Scientist: The target is molybdopterin-guanine dinucleotide biosynthesis protein B from Syntrophomonadaceae.

Target sequence: MVPVIAFVGKHNSGKTTLLTKVIKELNNRGIEVGVIKHAHQNVEIPDANDSEKLFNAGAAVVYTDSPDIQIIYARAKSEPVDEIIKKIAPTVDLIILEGYKTEPYPKIEVLRQEISQEPLPIDNVIARVLDFELKTESQVPEFNFDEVTRISQFITDYIIGYKNNLGRL

Starting minibinder sequence: MSEKIKEFSVKEGDRTLNFRVDGNKLYQFMAGFWVLLLDLSSKGIKIRDLTEEEFKELAKKFNIPLSPEIIKEILK

The predicted pose of the binder on its target:
Amino acid sequence: MVPVIAFVGKHNSGKTTLLTKVIKELNNRGIEVGVIKHAHQNVEIPDANDSEKLFNAGAAVVYTDSPDIQIIYARAKSEPVDEIIKKIAPTVDLIILEGYKTEPYPKIEVLRQEISQEPLPIDNVIARVLDFELKTESQVPEFNFDEVTRISQFITDYIIGYKNNLGRL
Amino acid sequence: MSEKIKEFSVKEGDRTLNFRVDGNKLYQFMAGFWVLLLDLSSKGIKIRDLTEEEFKELAKKFNIPLSPEIIKEILK
């Protein structure tokens, strides 16, 4: 089992920009990260390179195999996120969900003042990243968007606590 | 009615793990904060009303790493 944390927030709240910085910091600490992004609409694949053209022509699977990177295109039905987690868990130290706010995993909620000042009505928020002060006092840690090291440390300590609990299973 | 908050520690090797149960919510102290591990508020289920087997099934389903010893302490 590996720890799973979801980053959630309204559209354009800066989740992806924040996650890019956090993943880079976690990688610098030697933490391998898997990411699962929830897309509410069907994804569209460009038709710009050979692999994309082969997939768009109807191939069920395209493997693009290079020395250090593999890209896999697959036609498949949507799965429950816990099944996707099982598939990638053996290869990583942490799984980050971008979205999946209704799933039971612990959540870091991302808020921008210009988008919305109201927390989402969701369960299991363990921290928030925001650029303003909430009107209601929060019972979870709060970070600014520029505090990437502190956010990454919070996640690192969560991973350590998770692994310590597993040592008794 | 409000239930009493239960806080307890479990030793794991040289470490002490600190837990808090507050009605529908289970926390562990880590990273300098009480981190929420499980929240059953939306279902109206209190943590301490679970059987040991129900709790184990929930922990497995929701990827919560709780040993049998910790589950027993929570439900005591």
């Amino acid at each position: 089992m590996v720890p799973v944390i979801a980053f959630v927030g309204k559209h354009n709240s800066g989740k992806t920009t924040l996650l890019t910085k956090v993943i880079k910091e976690l990688n610098n600490r030697g933490i391998e990260v898997g990411v699962i992004k929830h897309a509410h609409q069907n994804v569209e694949i460009p038709d710009a390179n050979d692999s994309e053209k082969l997939f768009n022509a109807g191939a069920a699977v395209v493997y693009t195999d290079s020395p250090d990177i593999q890209i896999i295109y697959a036609r498949a039905k949507s799965e429950p996120v816990d099944e996707i987690i099982k598939k990638i868990a053996p290869t990583v130290d942490l799984i980050i969900l971008e979205g999946y706010k209704t799933e039971p995993y612990p959540k870091i909620e991302v808020l921008r003042q210009e988008i919305s000042q109201e927390p989402l009505p969701i369960d299991n928020v363990i921290a928030r990243v925001l650029d303003f002060e909430l009107k209601t006092e929060s019972q979870v840690p709060e970070f600014n968007f520029d505090e990437v090291t502190r956010i990454s440390q919070f996640i690192t300590d969560y991973i350590i606590g998770y692994k310590n609990n597993l040592g008794r299973l | 009615m409000s239930e009493k908050i239960k806080e307890f520690s479990v030793k794991e090797g040289d470490r002490t793990l600190n837990f808090r149960v507050d009605g529908n919510k289970l926390y562990q102290f880590m990273a300098g904060f009480w981190v929420l591990l499980l929240d059953l508020s939306s279902k109206g289920i209190k943590i301490r009303d679970l059987t040991e087997e129900e709790f184990k099934e929930l922990a497995k389903k929701f990827n919560i790493p709780l040993s049998p010893e910790i589950i027993k302490e929570i439900l005591k």

Colleague: All structures and binding effects here are computed predictions, with nothing measured experimentally.

Scientist: The first step changes the binder by Ala31Gly/Phe62Tyr. What happens?

Colleague: The modelled interaction gets much stronger, and this becomes the current lead. Loop residue Ala31 rests against target Phe154 and Asp157, whereas glycine only grazes Asp157. In the first helix, Tyr62 keeps the contact with target Pro104 and adds Asn124, a plausible neighbour for its polar hydroxyl. A close approach between like charges, binder Asp39 and target Asp123, also disappears. Either mutation could be responsible for the gain.

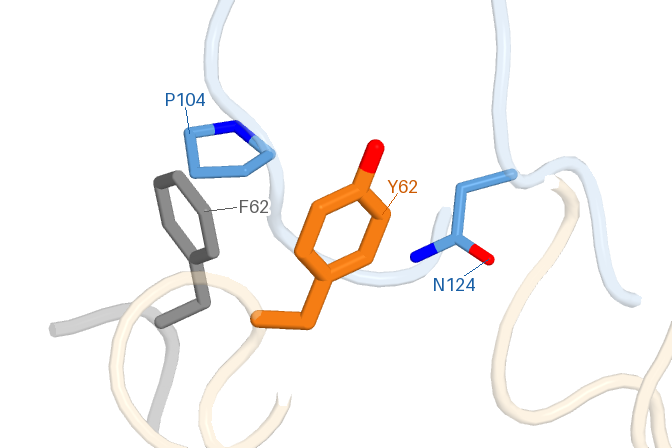
Phe62Tyr is shown with the old side chain gray, the new one orange, and target Pro104 and Asn124 blue. Throughout, dashed lines are the polar contacts of just the one model drawn; some don't hold up in repeat predictions, and the text doesn't count them.

Scientist: Starting from that design, what does Glu12Met/Gly31Ala do?

Colleague: It underperforms badly in silico. Glu12, on the first strand, forms a salt bridge with target Arg168, while uncharged methionine merely brushes target Asn165 and Gly167. Ala31 again presses against target Asp157. The lost charge pair, the restored methyl group or both may be costly.

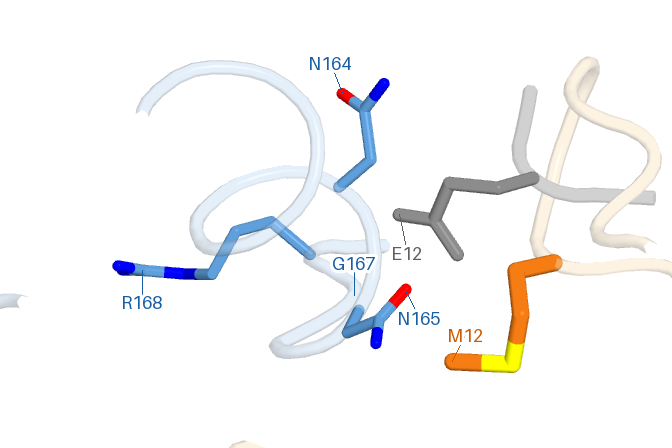
Glu12Met appears with target Asn164, Asn165, Gly167 and Arg168.

Scientist: What about Lys61Arg, in the first helix?

Colleague: It is predicted to be neutral, so the current lead stays. Both side chains are long and positively charged, and both lie against target Pro104.

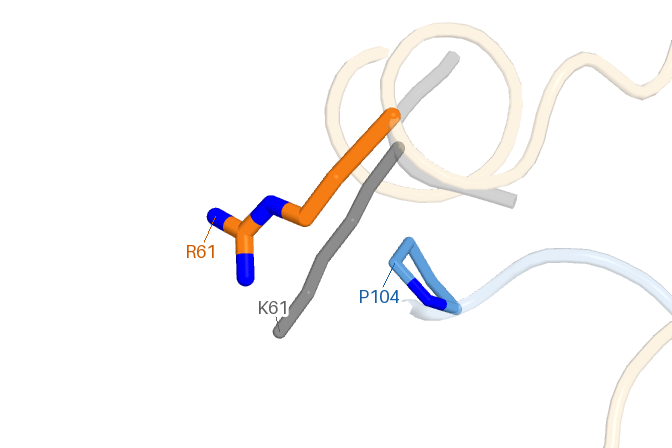
Lys61Arg is drawn beside target Pro104.

Scientist: And Lys11Trp, on the first strand?

Colleague: The modelled interaction is essentially unchanged, and the mutation is not kept. Position 11 hydrogen-bonds to target Arg168 through its backbone, which tryptophan does too despite its very different side chain.

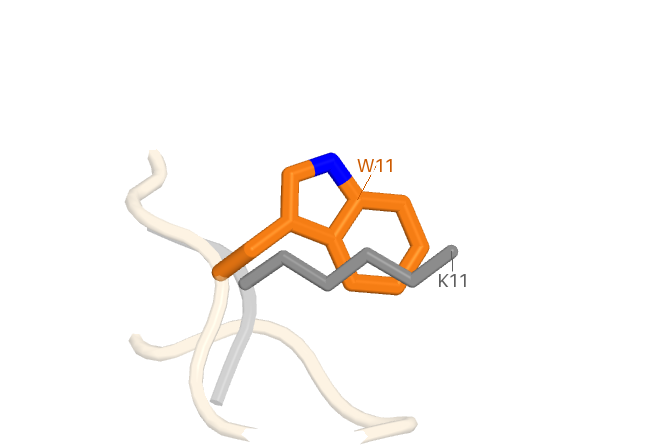
Lys11Trp is shown with no target residue near enough to draw.

Scientist: How does Leu66Trp fare, in the loop between the helices?

Colleague: It is predicted to be strongly deleterious. Leucine only skims target Asn165 and Leu169, yet with tryptophan the binder has no reliable placement. The large ring may not fit, though there are no dependable new contacts to confirm that.

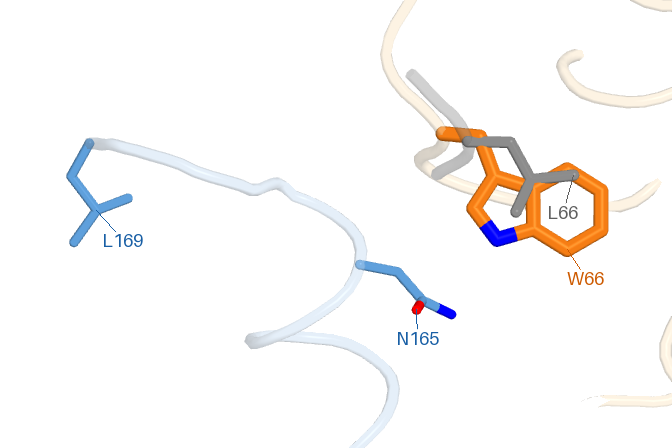
Leu66Trp appears with target Asn165 and Leu169.

Scientist: What comes of Lys11Glu/Gly31Ala?

Colleague: The modelled interaction gets much weaker. Position 11 loses its backbone hydrogen bond to target Arg168, although binder Glu12 gains one, and Ala31 meets target Phe154 and Asp157. Both steps that restore alanine fare poorly, which suggests that glycine matters, but neither isolates it.

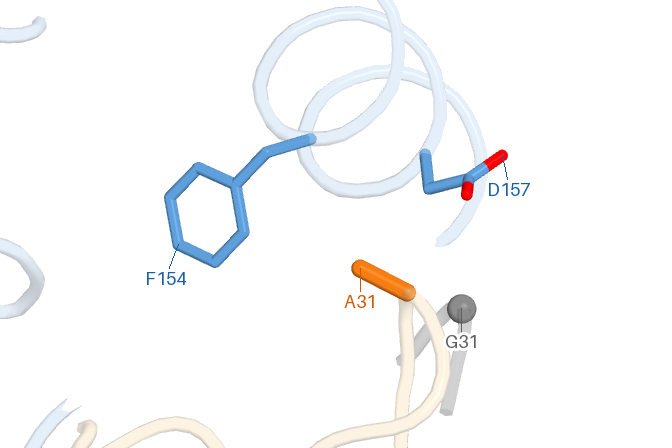
Gly31Ala is shown against target Phe154 and Asp157.

Scientist: What is the effect of Tyr27Leu, on the third strand?

Colleague: It roughly matches the current lead in silico and is not adopted. Tyrosine hardly reaches target Gln139, and leucine makes no consistent contact, so this ring seems to contribute little to the interface.

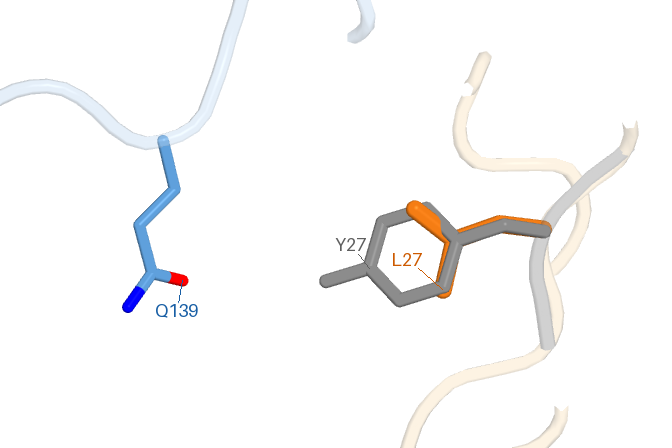
Tyr27Leu is drawn with target Gln139.

Scientist: And Glu69Trp/Ile70Glu, in the second helix?

Colleague: That pair is predicted to be highly deleterious. Glu69 forms a salt bridge with target Arg168, and Ile70 lightly touches the same residue; the variant cannot be placed with confidence. Losing the charge pair could matter, as could putting a charge where isoleucine may support the binder's fold.

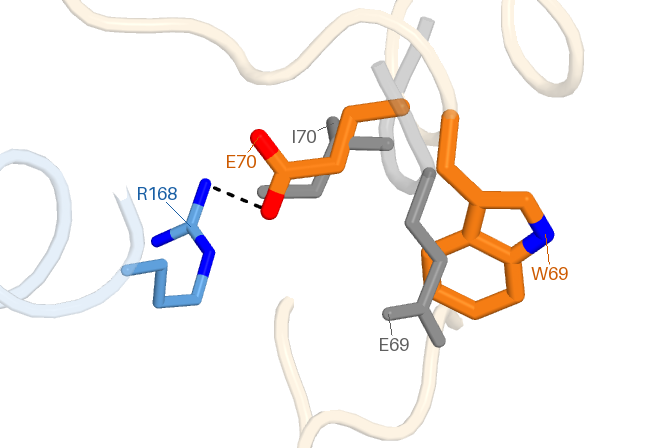
Glu69Trp/Ile70Glu is shown with target Arg168.

Scientist: How does Arg15Ser/Met30Phe compare?

Colleague: In silico, it underperforms by a wide margin. On the second strand, the short serine retains little of arginine's contact with target Asn164. On the third, Phe30 keeps methionine's contacts with target Tyr158 and Gly161 and adds Asp157, while binder Phe33 gains target Phe143. The added contacts do not explain the decline; the shortened side chain or an awkward fit of the rigid ring might.

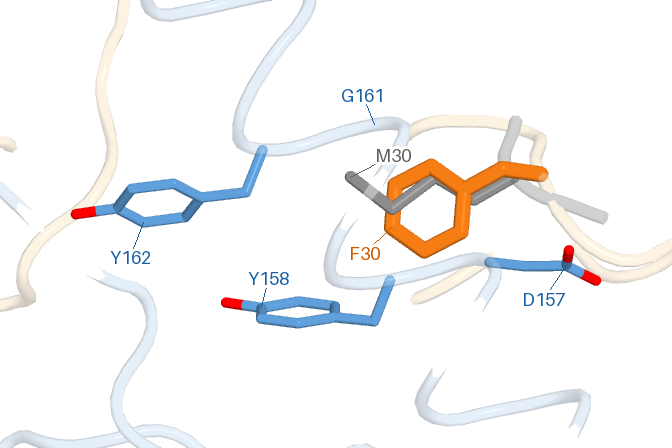
Met30Phe appears among target Asp157, Tyr158, Gly161 and Tyr162.

Scientist: What does Val10His/Asn63Trp do?

Colleague: The modelled interaction gets weaker. On the first strand, histidine loses valine's contact with target Arg168. In the loop, Trp63 preserves the hydrogen bonds to target Tyr162 and the Val2 backbone, and additionally reaches target Met1, Val4 and Ile85. The cost may lie at position 10 or in accommodating tryptophan's bulk.

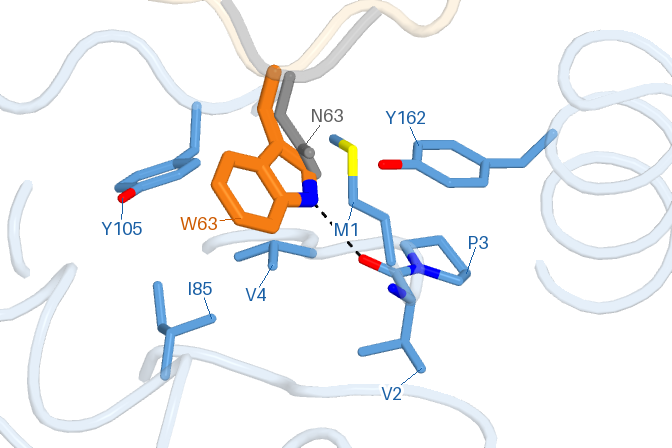
Asn63Trp is shown with target residues including Met1, Val2, Val4, Ile85, Tyr105 and Tyr162.

Scientist: What about two loop mutations, Gly31Leu/Pro65Asn?

Colleague: Together they are predicted to be severely deleterious, leaving no trustworthy bound arrangement. Leucine adds bulk where glycine just skims target Asp157. Asparagine replaces a rigid, nonpolar ring that sits against target Tyr162, Asn165 and Leu166. Crowding and a loosened loop are both plausible causes.

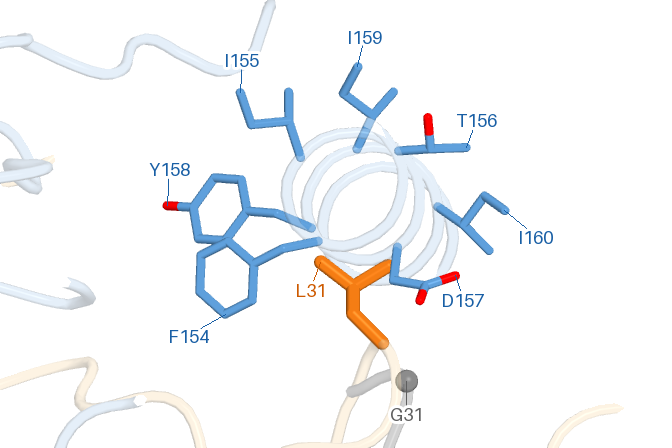
Gly31Leu is overlaid on the earlier design's pose, beside target residues Phe154 through Ile160.

Scientist: And Phe33Tyr/Pro65Leu?

Colleague: This step greatly underperforms in silico. On the fourth strand, Tyr33 keeps target Pro141 and Phe154 and adds a hydrogen bond to target Arg150. Leu65 trades target Asn165 for Met1, and binder Asn63 stops packing against target Tyr162. New contacts from binder Leu17 to target Asn164 and binder Ser67 to target Asn165 apparently do not compensate.

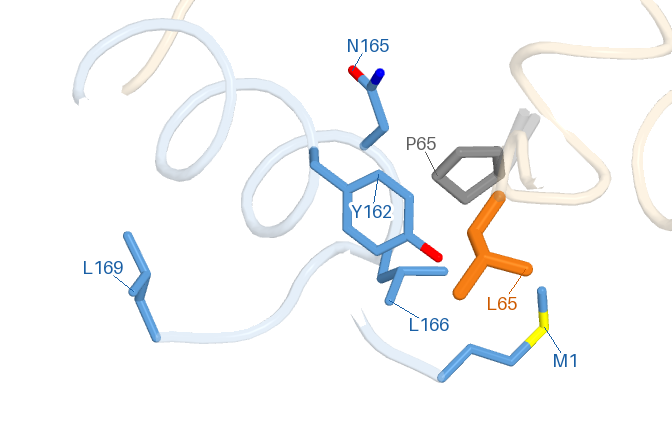
Pro65Leu appears with target Met1, Tyr162, Asn165, Leu166 and Leu169.

Scientist: What does Phe33Tyr do alone?

Colleague: It is predicted to be beneficial and joins the current lead. The ring still lies against target Pro141 and Phe154, now also meets Phe143, and hydrogen-bonds to Arg150. Tyrosine seems to suit a nonpolar patch with a polar partner at its edge. This also points to Pro65Leu as the harmful mutation in the previous step.

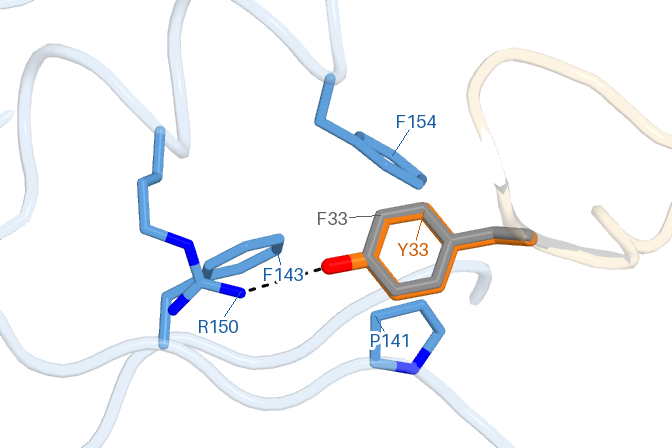
Phe33Tyr is shown with target Pro141, Phe143, Arg150 and Phe154.

Scientist: How about Leu36Pro, on the same strand?

Colleague: The modelled interaction weakens. Leucine lightly touches target Asn124, Val125 and Ile126, whereas proline sits against Ile126 and Val140. Those contacts do not explain the loss, but proline lacks a backbone amide hydrogen and may distort the strand.

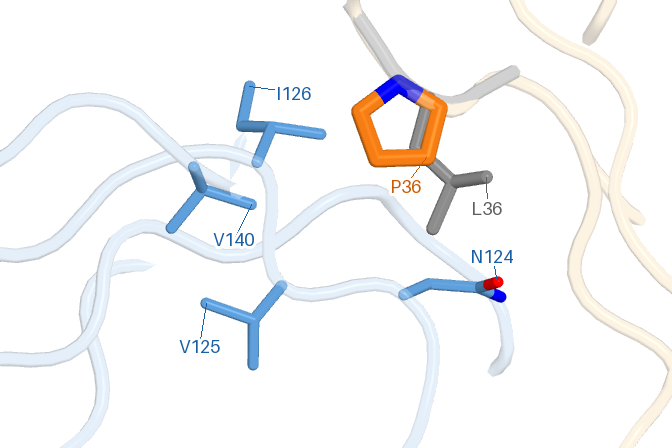
Leu36Pro is drawn with target Asn124, Val125, Ile126 and Val140.

Scientist: What happens with Gly31Tyr?

Colleague: It underperforms the current lead dramatically in silico. Glycine's slight contact with target Asp157 gives way to a complex with no reliable arrangement. This single mutation agrees with the paired alanine and leucine results: the loop probably needs glycine's small size or backbone freedom next to the target helix.

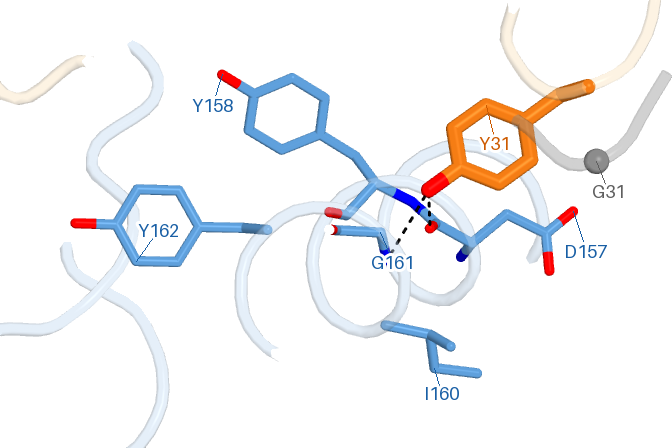
Gly31Tyr appears with target Asp157, Tyr158, Ile160, Gly161 and Tyr162.

Scientist: And Gln28Ser, on the third strand?

Colleague: The modelled interaction becomes far weaker. Glutamine hydrogen-bonds to target Asn165, and with serine the binder's position is uncertain. Serine is also polar, but is probably too short to span that gap.

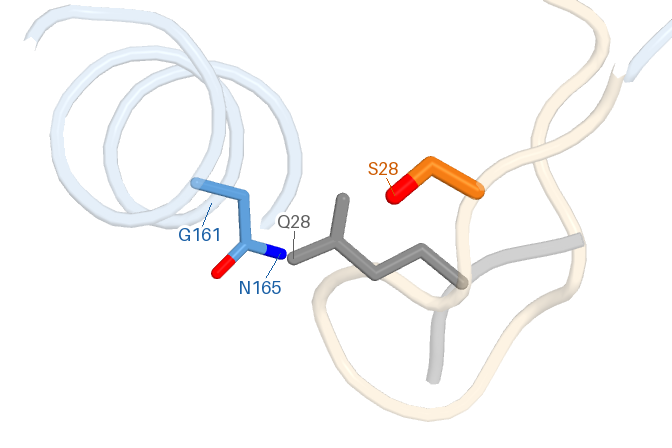
Gln28Ser is shown with target Gly161 and Asn165.

Scientist: What does Met30Ile/Ser67Ala give?

Colleague: It outperforms the current lead in silico, and both mutations are carried forward. Ile30 keeps target Tyr158 and trades Gly161 for Asp157; its branched side chain generally suits a strand. In the loop, Ala67 exchanges serine's contact with target Arg168 for a backbone-to-backbone hydrogen bond with target Asn165. Binder Leu66 takes over from Pro65 against that asparagine, and binder Asn63 gains packing and a hydrogen bond at target Val4. The loop may sit better, but neither mutation can be credited alone.

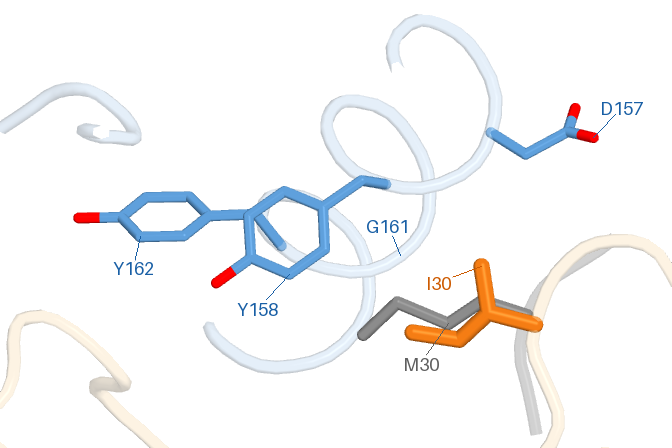
Met30Ile is drawn with target Asp157, Tyr158, Gly161 and Tyr162.

Scientist: How does Tyr33Gln/Lys61Arg fare?

Colleague: The pair is predicted to be deleterious. Gln33 retains target Pro141 and Phe154 but loses Phe143 and the Arg150 hydrogen bond, and Arg61 only grazes target Pro104 and Tyr105. Binder Val35 loses target Ile126, although binder Asp39 and Ser42 gain hydrogen bonds to target Asn124 and Asp123, respectively. Since Lys61Arg alone is neutral in an earlier design, losing tyrosine is the likelier cause.

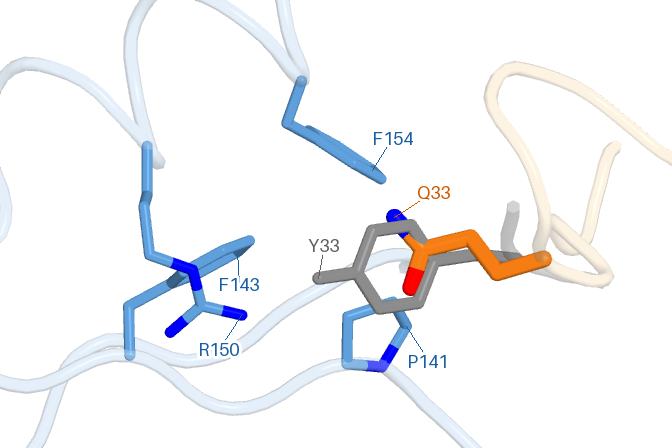
Tyr33Gln appears with target Pro141, Phe143, Arg150 and Phe154.

Scientist: Which design is best overall?

Colleague: The one carrying Met30Ile/Ala31Gly/Phe33Tyr/Phe62Tyr/Ser67Ala. It far outperforms the starting design in silico, and its interface is predicted with confidence.

Final sequence: MSEKIKEFSVKEGDRTLNFRVDGNKLYQFIGGYWVLLLDLSSKGIKIRDLTEEEFKELAKKYNIPLAPEIIKEILK

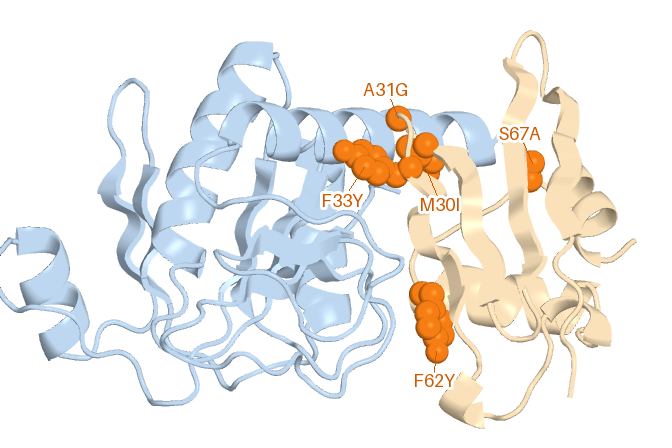
The final complex shows the target in pale blue and the binder in pale orange, with side chains that differ from the start as orange spheres.

Scientist: So what does this target want from a binder?

Colleague: The predictions favor nonpolar strand residues against the target helix bearing Phe154 and Tyr158. Binder Ile30 and Val35 supply that surface, along with Tyr33, whose hydroxyl can reach target Arg150. Nearby, they favor glycine at binder position 31 and, at 28, a polar side chain long enough to hydrogen-bond to target Asn165.

They also favor a binder loop with Asn63 bonding to target Tyr162 and the Val2 and Val4 backbone, and Pro65 against target Tyr162 and Leu166. Binder Tyr62, by target Pro104 and Asn124, and binder Ala67, by target Asn165, belong to the favored design, though like Ile30 they are supported only as members of pairs.

The predictions argue against bulk at binder positions 31 and 66, proline at 36, shortening Gln28, or replacing Pro65 or Tyr33. More tentatively, they favor keeping binder Glu12 and Glu69 as possible charge partners for target Arg168. Extra contacts alone do not ensure stronger predicted binding.